A binder for this site has to cover a patch of nonpolar side chains while also satisfying the charges and backbone groups among them. Burying hydrocarbon is generally favorable, but burying a polar group without a partner is costly. The target is a bacterial Dabb family protein, and the binder is a 124-residue nanobody.

Target sequence: MFIHIFGFRWKPAATDEDKARARKEILAFRNVIAGLAAVNVGRNLSERAQGYEFCGLMTFTSKEAFDAYFTHPAHMALLDWLVPLIDPVELDFEA

Starting nanobody: QVQLQESGGGLVQPGGSLRLSCAASGFTFNDFPLSWVRQAPGEGREWVSGINRDDGRIDYADSVKGRFTIARDNVKNTLYLLMDSLKSDDTAVYYCAKSYFFSNPNRIRYITSWGQGTQVTVSS

Residues are numbered sequentially along each chain, not by an antibody scheme. Structures and outcomes are computed rather than measured, with each substitution judged by how a model rates the predicted interface.

Much of the site is helical, including the target's F70, M76, L79, D80, V83 and P84. Its I86, D87 and P88 lie in a strand, and its K11 in a loop. The nanobody's CDR1 meets the helical surface through D31 and F32, while CDR2 brings R53 to the strand and D54 to the loop. CDR3 contributes K98, Y100, F101, R109, Y110 and T112. Each mutant is made from, and compared with, the baseline, meaning the best design so far.

The first mutant, D54W in CDR2, scores far below the baseline. The aspartate forms a salt bridge with target K11, and with tryptophan in its place the model cannot dock the nanobody reliably. Losing the charge and having to accommodate a bulky indole are both plausible causes.

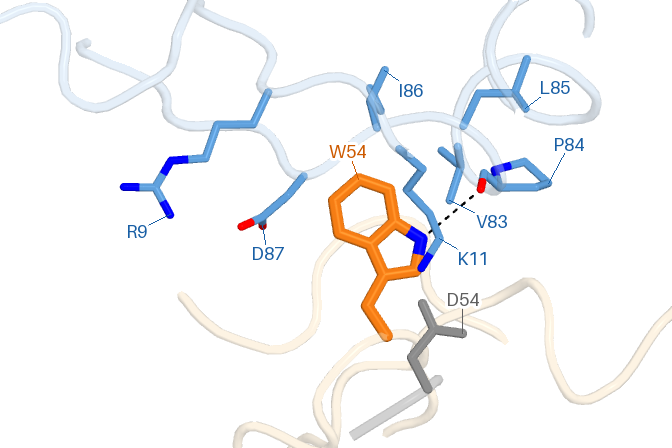
D54W near target K11, P84 and D87, with the old side chain in gray, the new one in orange and target residues in blue. Throughout, dashed lines are the polar contacts of just the one model drawn; the text goes by what most predictions agree on, which may be fewer bonds.

Combining D31S in CDR1 with T112S in CDR3 is predicted to improve binding. Serine 31 rests against target P84 as the aspartate did, while serine 112 only grazes target M76, which the threonine packed against. These contacts do not explain the gain, and neither substitution is tested alone. Both enter the baseline, in which binder F101 lies against target L79, V83 and P88, and binder R109 against target F70.

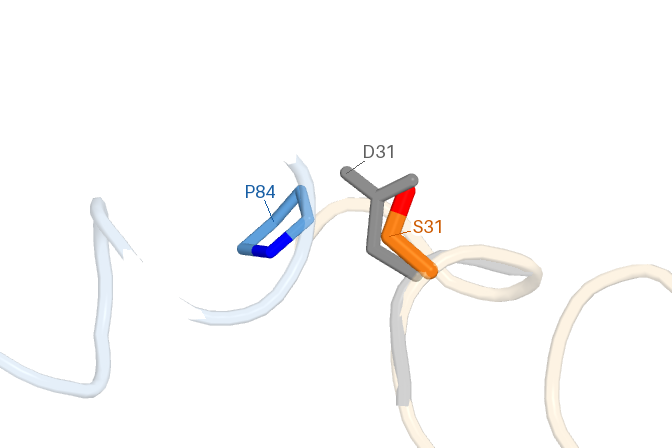
D31S beside target P84.

With N30D and S31D in CDR1 and N104R and R109E in CDR3, the nanobody is a poorer predicted binder. Positions 30 and 104 make no lasting contact before or after, and position 31 stays on target P84. The visible difference is at 109, where glutamate gives up arginine's packing on target F70 and just brushes target T71. That loss may contribute, as may the added negative charge in CDR1.

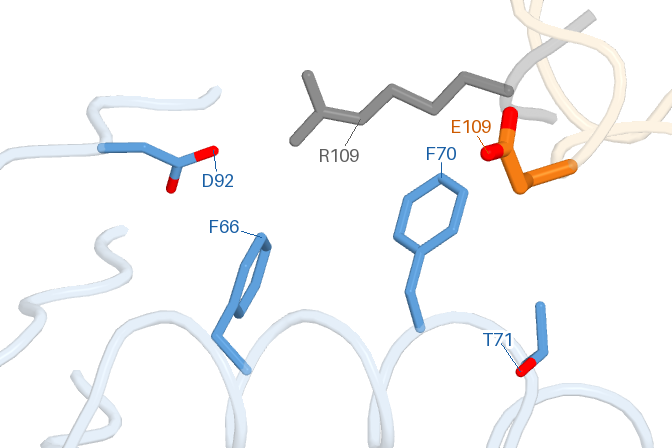
R109E with target F66, F70, T71 and D92.

The set S31F, F32W, K98R and Y100F, spanning CDR1 and CDR3, is expected to hurt greatly. Positions 31 and 32 keep their packing partners, R98 preserves the salt bridge to target D80, and binder Y110 gains contact with target L79. Phenylalanine 100, however, lacks tyrosine's hydroxyl and loses the hydrogen bonds to target D80 and the M76 backbone. This is a likely cost, although the larger CDR1 rings could also matter.

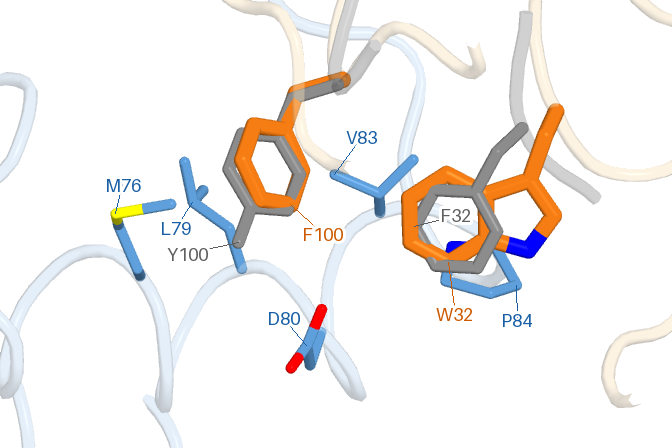
Y100F and F32W against target M76, L79, D80, V83 and P84.

Y100N, alone in CDR3, also scores far below the baseline. Tyrosine packs against target M76, L79, D80 and V83, whereas asparagine keeps only L79 and none of the hydrogen bonds. The neighboring binder F101 shifts too, leaving target V83 for F70. Polarity alone seems insufficient here: the ring probably both covers the helix and holds the hydroxyl within reach of its partners.

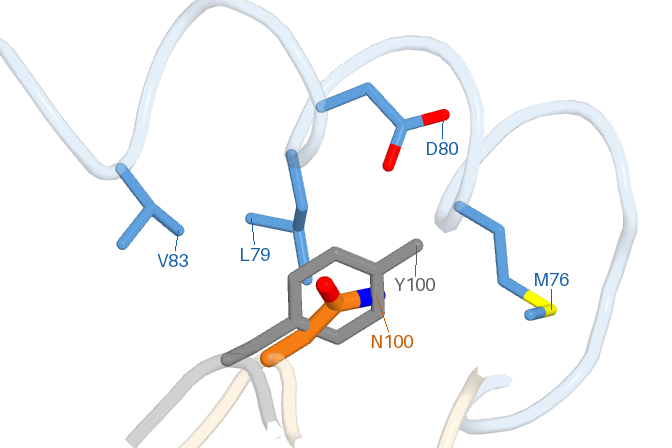
Y100N with target M76, L79, D80 and V83.

Pairing F32Y in CDR1 with R109P in CDR3 is predicted to impair binding severely. In the baseline, F32 lies over target D80, V83 and P84, and R109 touches target F70. The mutant has no dependable docked structure. A hydroxyl may fit poorly at 32, or proline may distort CDR3, but the two effects cannot be separated.

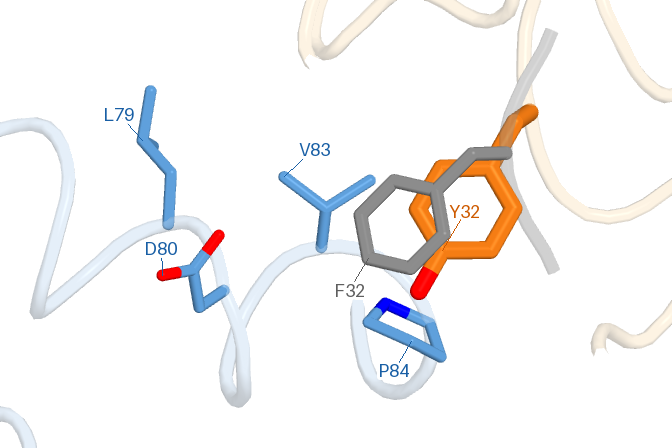
F32Y near target L79, D80, V83 and P84.

The CDR2 mutant D54Y is expected to be a weaker binder. Tyrosine packs against target K11 and hydrogen bonds to the backbone of target P84, and binder R53 no longer sits near the like charge of K11. These changes apparently fail to repay the lost salt bridge. The penalty is smaller than with tryptophan, perhaps because tyrosine finds substitute contacts.

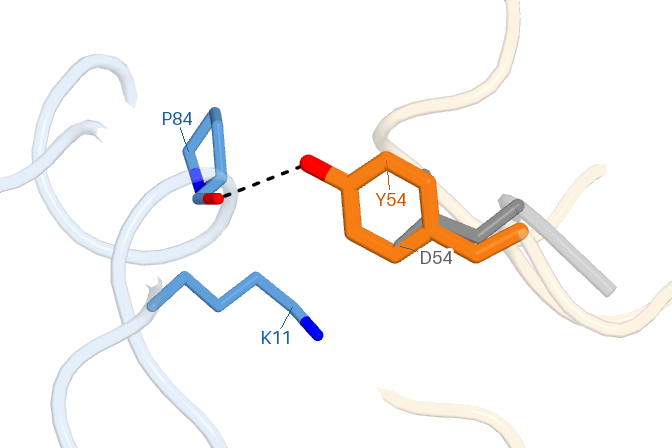
D54Y beside target K11 and P84.

A mutant altering all three loops, with S31R, R53K, F101W and Y110W, scores below the baseline. Positions 31 and 110 stay on target P84 and F70 respectively, and W101 extends its packing to target I86. Lysine 53 keeps the salt bridge to target D87 and the hydrogen bond to the I86 backbone, but loses the one to the V83 backbone. Arginine's branched guanidinium can serve more acceptors at once, which may account for part of the decline.

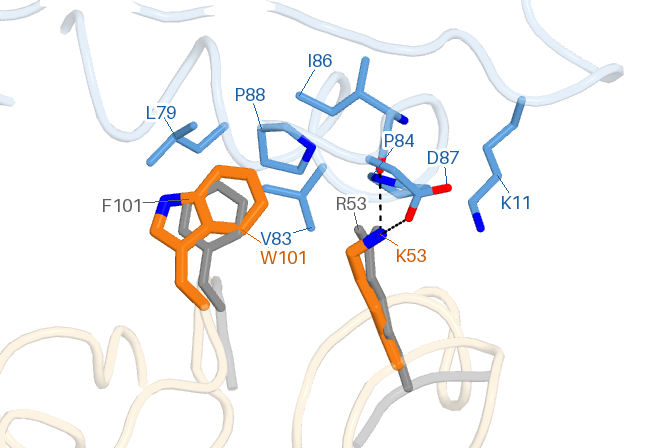
R53K and F101W with target L79, V83, I86, D87 and P88.

R53G and D54G in CDR2, together with R109P and S112N in CDR3, give a much poorer predicted binder. No trustworthy placement emerges. The glycines remove the side chains that pair with target D87 and K11 and probably loosen the loop, while proline replaces the arginine on target F70. Serine 112 had little contact to lose, but the blame cannot be apportioned.

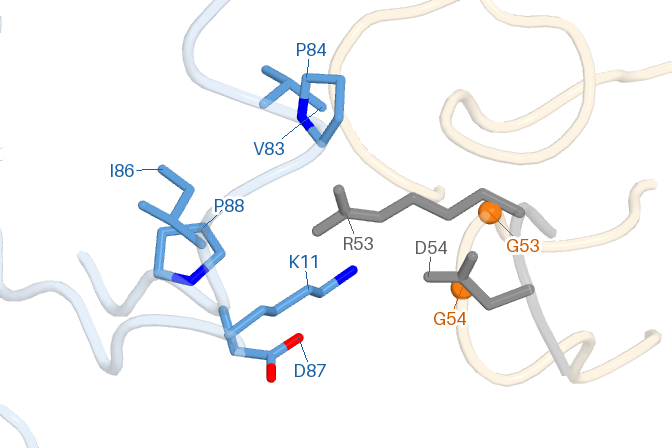
R53G and D54G near target K11, V83, I86 and D87.

The adjacent CDR3 substitutions Y100I and F101L are expected to hurt badly. The original rings together cover target M76, L79, V83 and P88, and without them the model settles on no clear binding mode. Both replacements are hydrophobic, so the surface seems to need something more specific, such as aromatic shape, reach or tyrosine's hydrogen bonds.

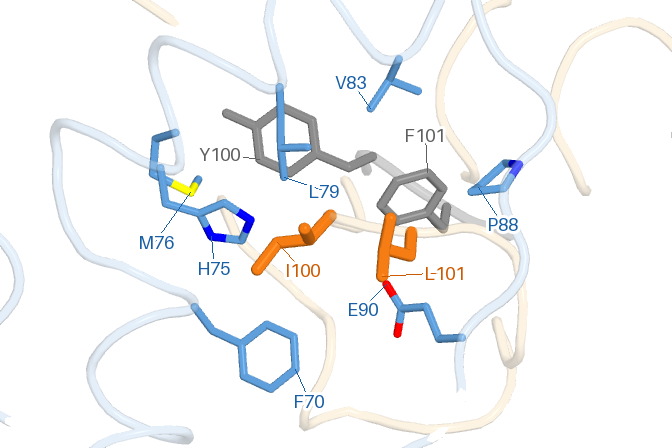
Y100I and F101L with target F70, M76, L79, V83 and P88.

When D54N in CDR2 accompanies Y100S in CDR3, the mutant scores far below the baseline. Its position on the target is uncertain. Asparagine matches aspartate in size but cannot form a salt bridge with target K11, and serine offers a hydroxyl without the ring that carries it toward target D80. Given Y100N, the change at 100 might be enough to explain the fall.

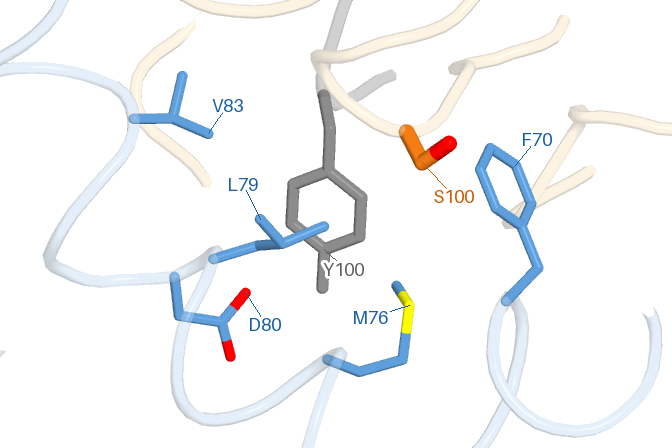
Y100S near target M76, L79, D80 and V83.

F101Y and R109Y, both in CDR3, are predicted to impair binding sharply. With no reliable complex to inspect, only the old contacts offer clues. F101 sits among the nonpolar target residues L79, V83 and P88, where a hydroxyl might lack a partner. Tyrosine 109 also exchanges a flexible cation beside target F70 for a rigid ring.

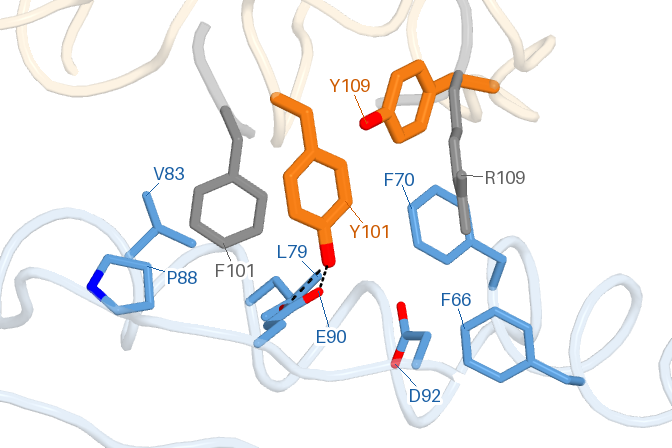
F101Y and R109Y with target F70, L79, V83 and P88.

On its own, R53I in CDR2 makes a far poorer predicted binder. Arginine pairs with target D87, hydrogen bonds to the backbones of target V83 and I86, and packs against V83. Isoleucine does none of this and merely skims target K11. Removing a positive charge near that lysine appears to be worth much less than the network it dismantles.

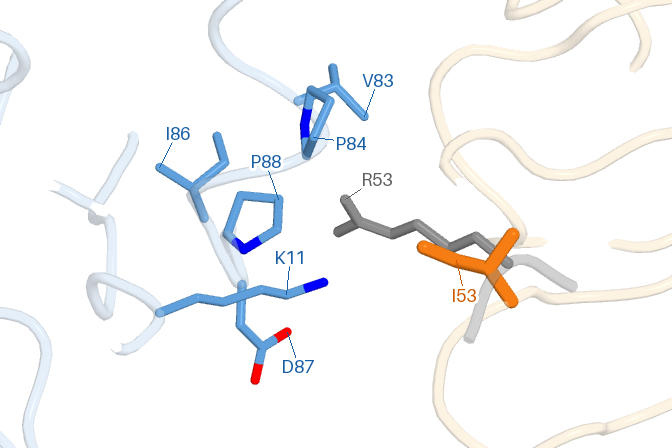
R53I with target K11, V83, I86 and D87.

The CDR3 mutant Y100R is expected to be a much weaker binder. Arginine is long and donates hydrogen bonds, and in principle it could pair with target D80, yet the model finds no convincing arrangement. A charged group is probably a poor substitute for a ring lying across target M76, L79 and V83.

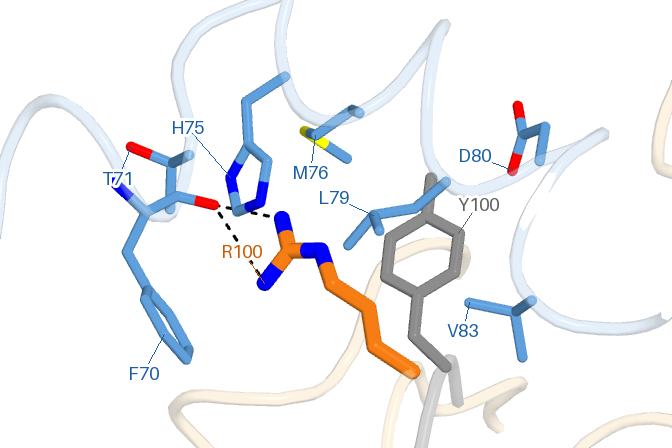
Y100R near target M76, L79, D80 and V83.

L34M in CDR1, with S99L, N104R and I108E in CDR3, scores above the baseline. None of these positions touches the target consistently in either design, so direct contacts offer no explanation. An effect on loop shape is possible, since position 99 lies between binder K98 and Y100, but no single substitution can be credited. All four are carried forward.

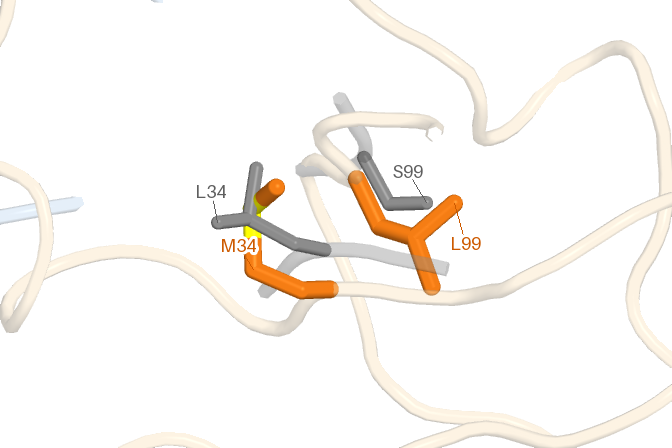
L34M and S99L, with no target residue close enough to be drawn.

R107Y in CDR3 is expected to help. Neither side chain holds a contact with the target, and binder R109 loses a salt bridge that it makes to target D67 in the preceding baseline. The contacts leave the gain unexplained, though they suggest that this bridge is dispensable. The mutant becomes the baseline.

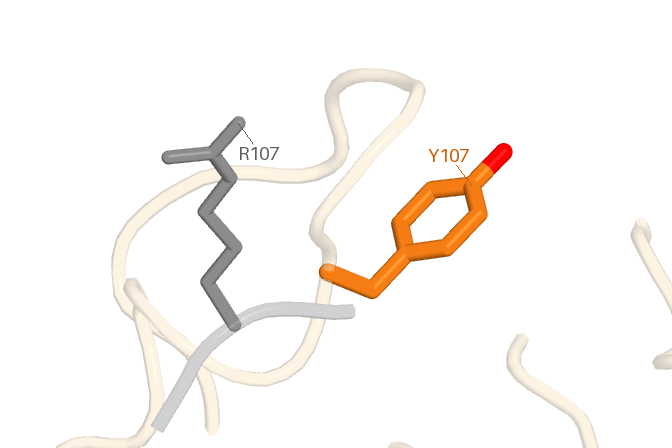
R107Y, with the old binder laid onto the new pose and no target residue near enough to show.

Across the three loops, S31N, R53K, D54E and R109Y together are predicted to impair binding greatly. The nanobody can no longer be placed with confidence. Both CDR2 charges survive, but lysine and glutamate would present them to target D87 and K11 with different geometry. Tyrosine 109, seen in an earlier low-scoring mutant, or asparagine 31 beside target P84 could also be responsible.

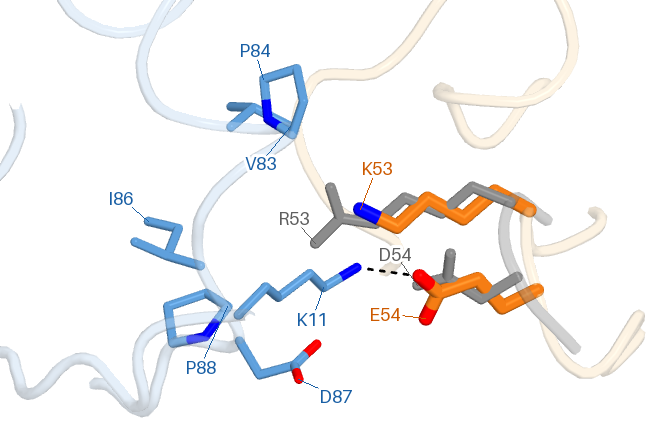
R53K and D54E near target K11, V83, I86 and D87.

The mutant carrying R53L and D55N in CDR2 and F101G and R109P in CDR3 scores far below the baseline. Its docking is unresolved. D55 has no regular target partner, but the other substitutions remove side chains that engage target D87, the L79, V83 and P88 patch, and F70. The losses plausibly add up, and R53I has already shown a large cost for an aliphatic residue at 53.

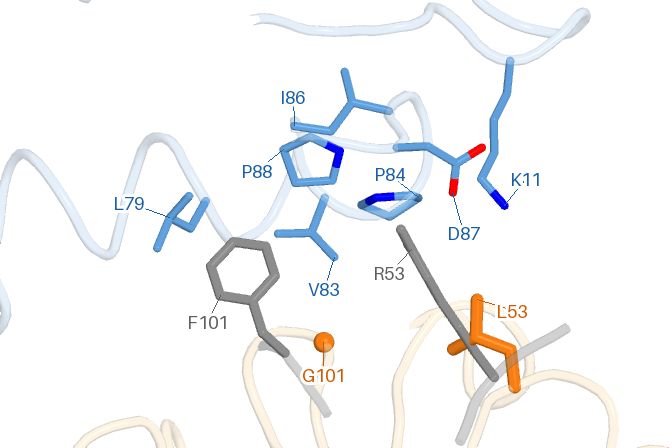
R53L and F101G, laid onto the earlier design's pose, with target L79, V83, I86, D87 and P88.

D54R in CDR2 with Y100M in CDR3 yields a much poorer predicted binder. Again the model offers no firm structure for the complex. Arginine would confront target K11 with a like charge, and methionine, although suited to nonpolar packing, cannot reproduce tyrosine's hydrogen bonds to target M76 and D80. Either change could be costly.

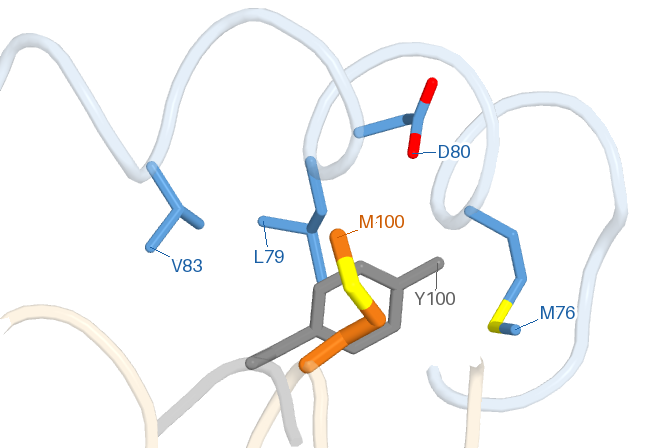
Y100M with target M76, L79, D80 and V83.

The best design overall is the baseline reached with R107Y. It carries D31S, L34M, S99L, N104R, R107Y, I108E and T112S, scores far above the starting nanobody, and has a confidently predicted interface.

Final nanobody: QVQLQESGGGLVQPGGSLRLSCAASGFTFNSFPMSWVRQAPGEGREWVSGINRDDGRIDYADSVKGRFTIARDNVKNTLYLLMDSLKSDDTAVYYCAKLYFFSRPNYERYISSWGQGTQVTVSS

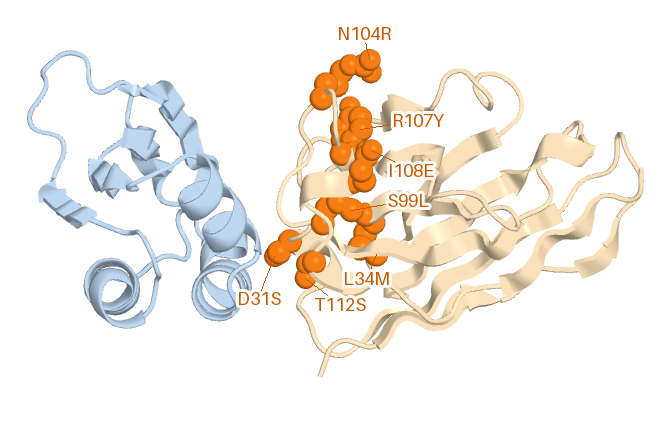
The whole final complex, with the target in pale blue, the binder in pale orange and the side chains that differ from the start as orange spheres.

For this target, the predictions favor an aromatic center flanked by well-placed charges. Binder position 100 calls for tyrosine, whose ring covers target M76, L79 and V83 while it hydrogen bonds to D80 and the M76 backbone. Position 53 calls for arginine, which engages target D87 and the V83 and I86 backbones, and position 54 for aspartate opposite target K11. Single substitutions support all three preferences.

Around them, the favored design keeps F32 on target V83 and P84, K98 paired with target D80, F101 on target L79, V83 and P88, and R109 and Y110 on target F70, with a small serine at 31 beside target P84. The evidence here is less direct, because these positions change only in combination.

The predictions argue against replacing the tyrosine at 100, shortening the arginine at 53, or trading the charge at 54 for bulk. They also counsel caution with proline in CDR3 and with groups of seemingly conservative substitutions at the interface. The predicted gains come from its margins and from loop positions that make no steady contact, with the central side chains left intact.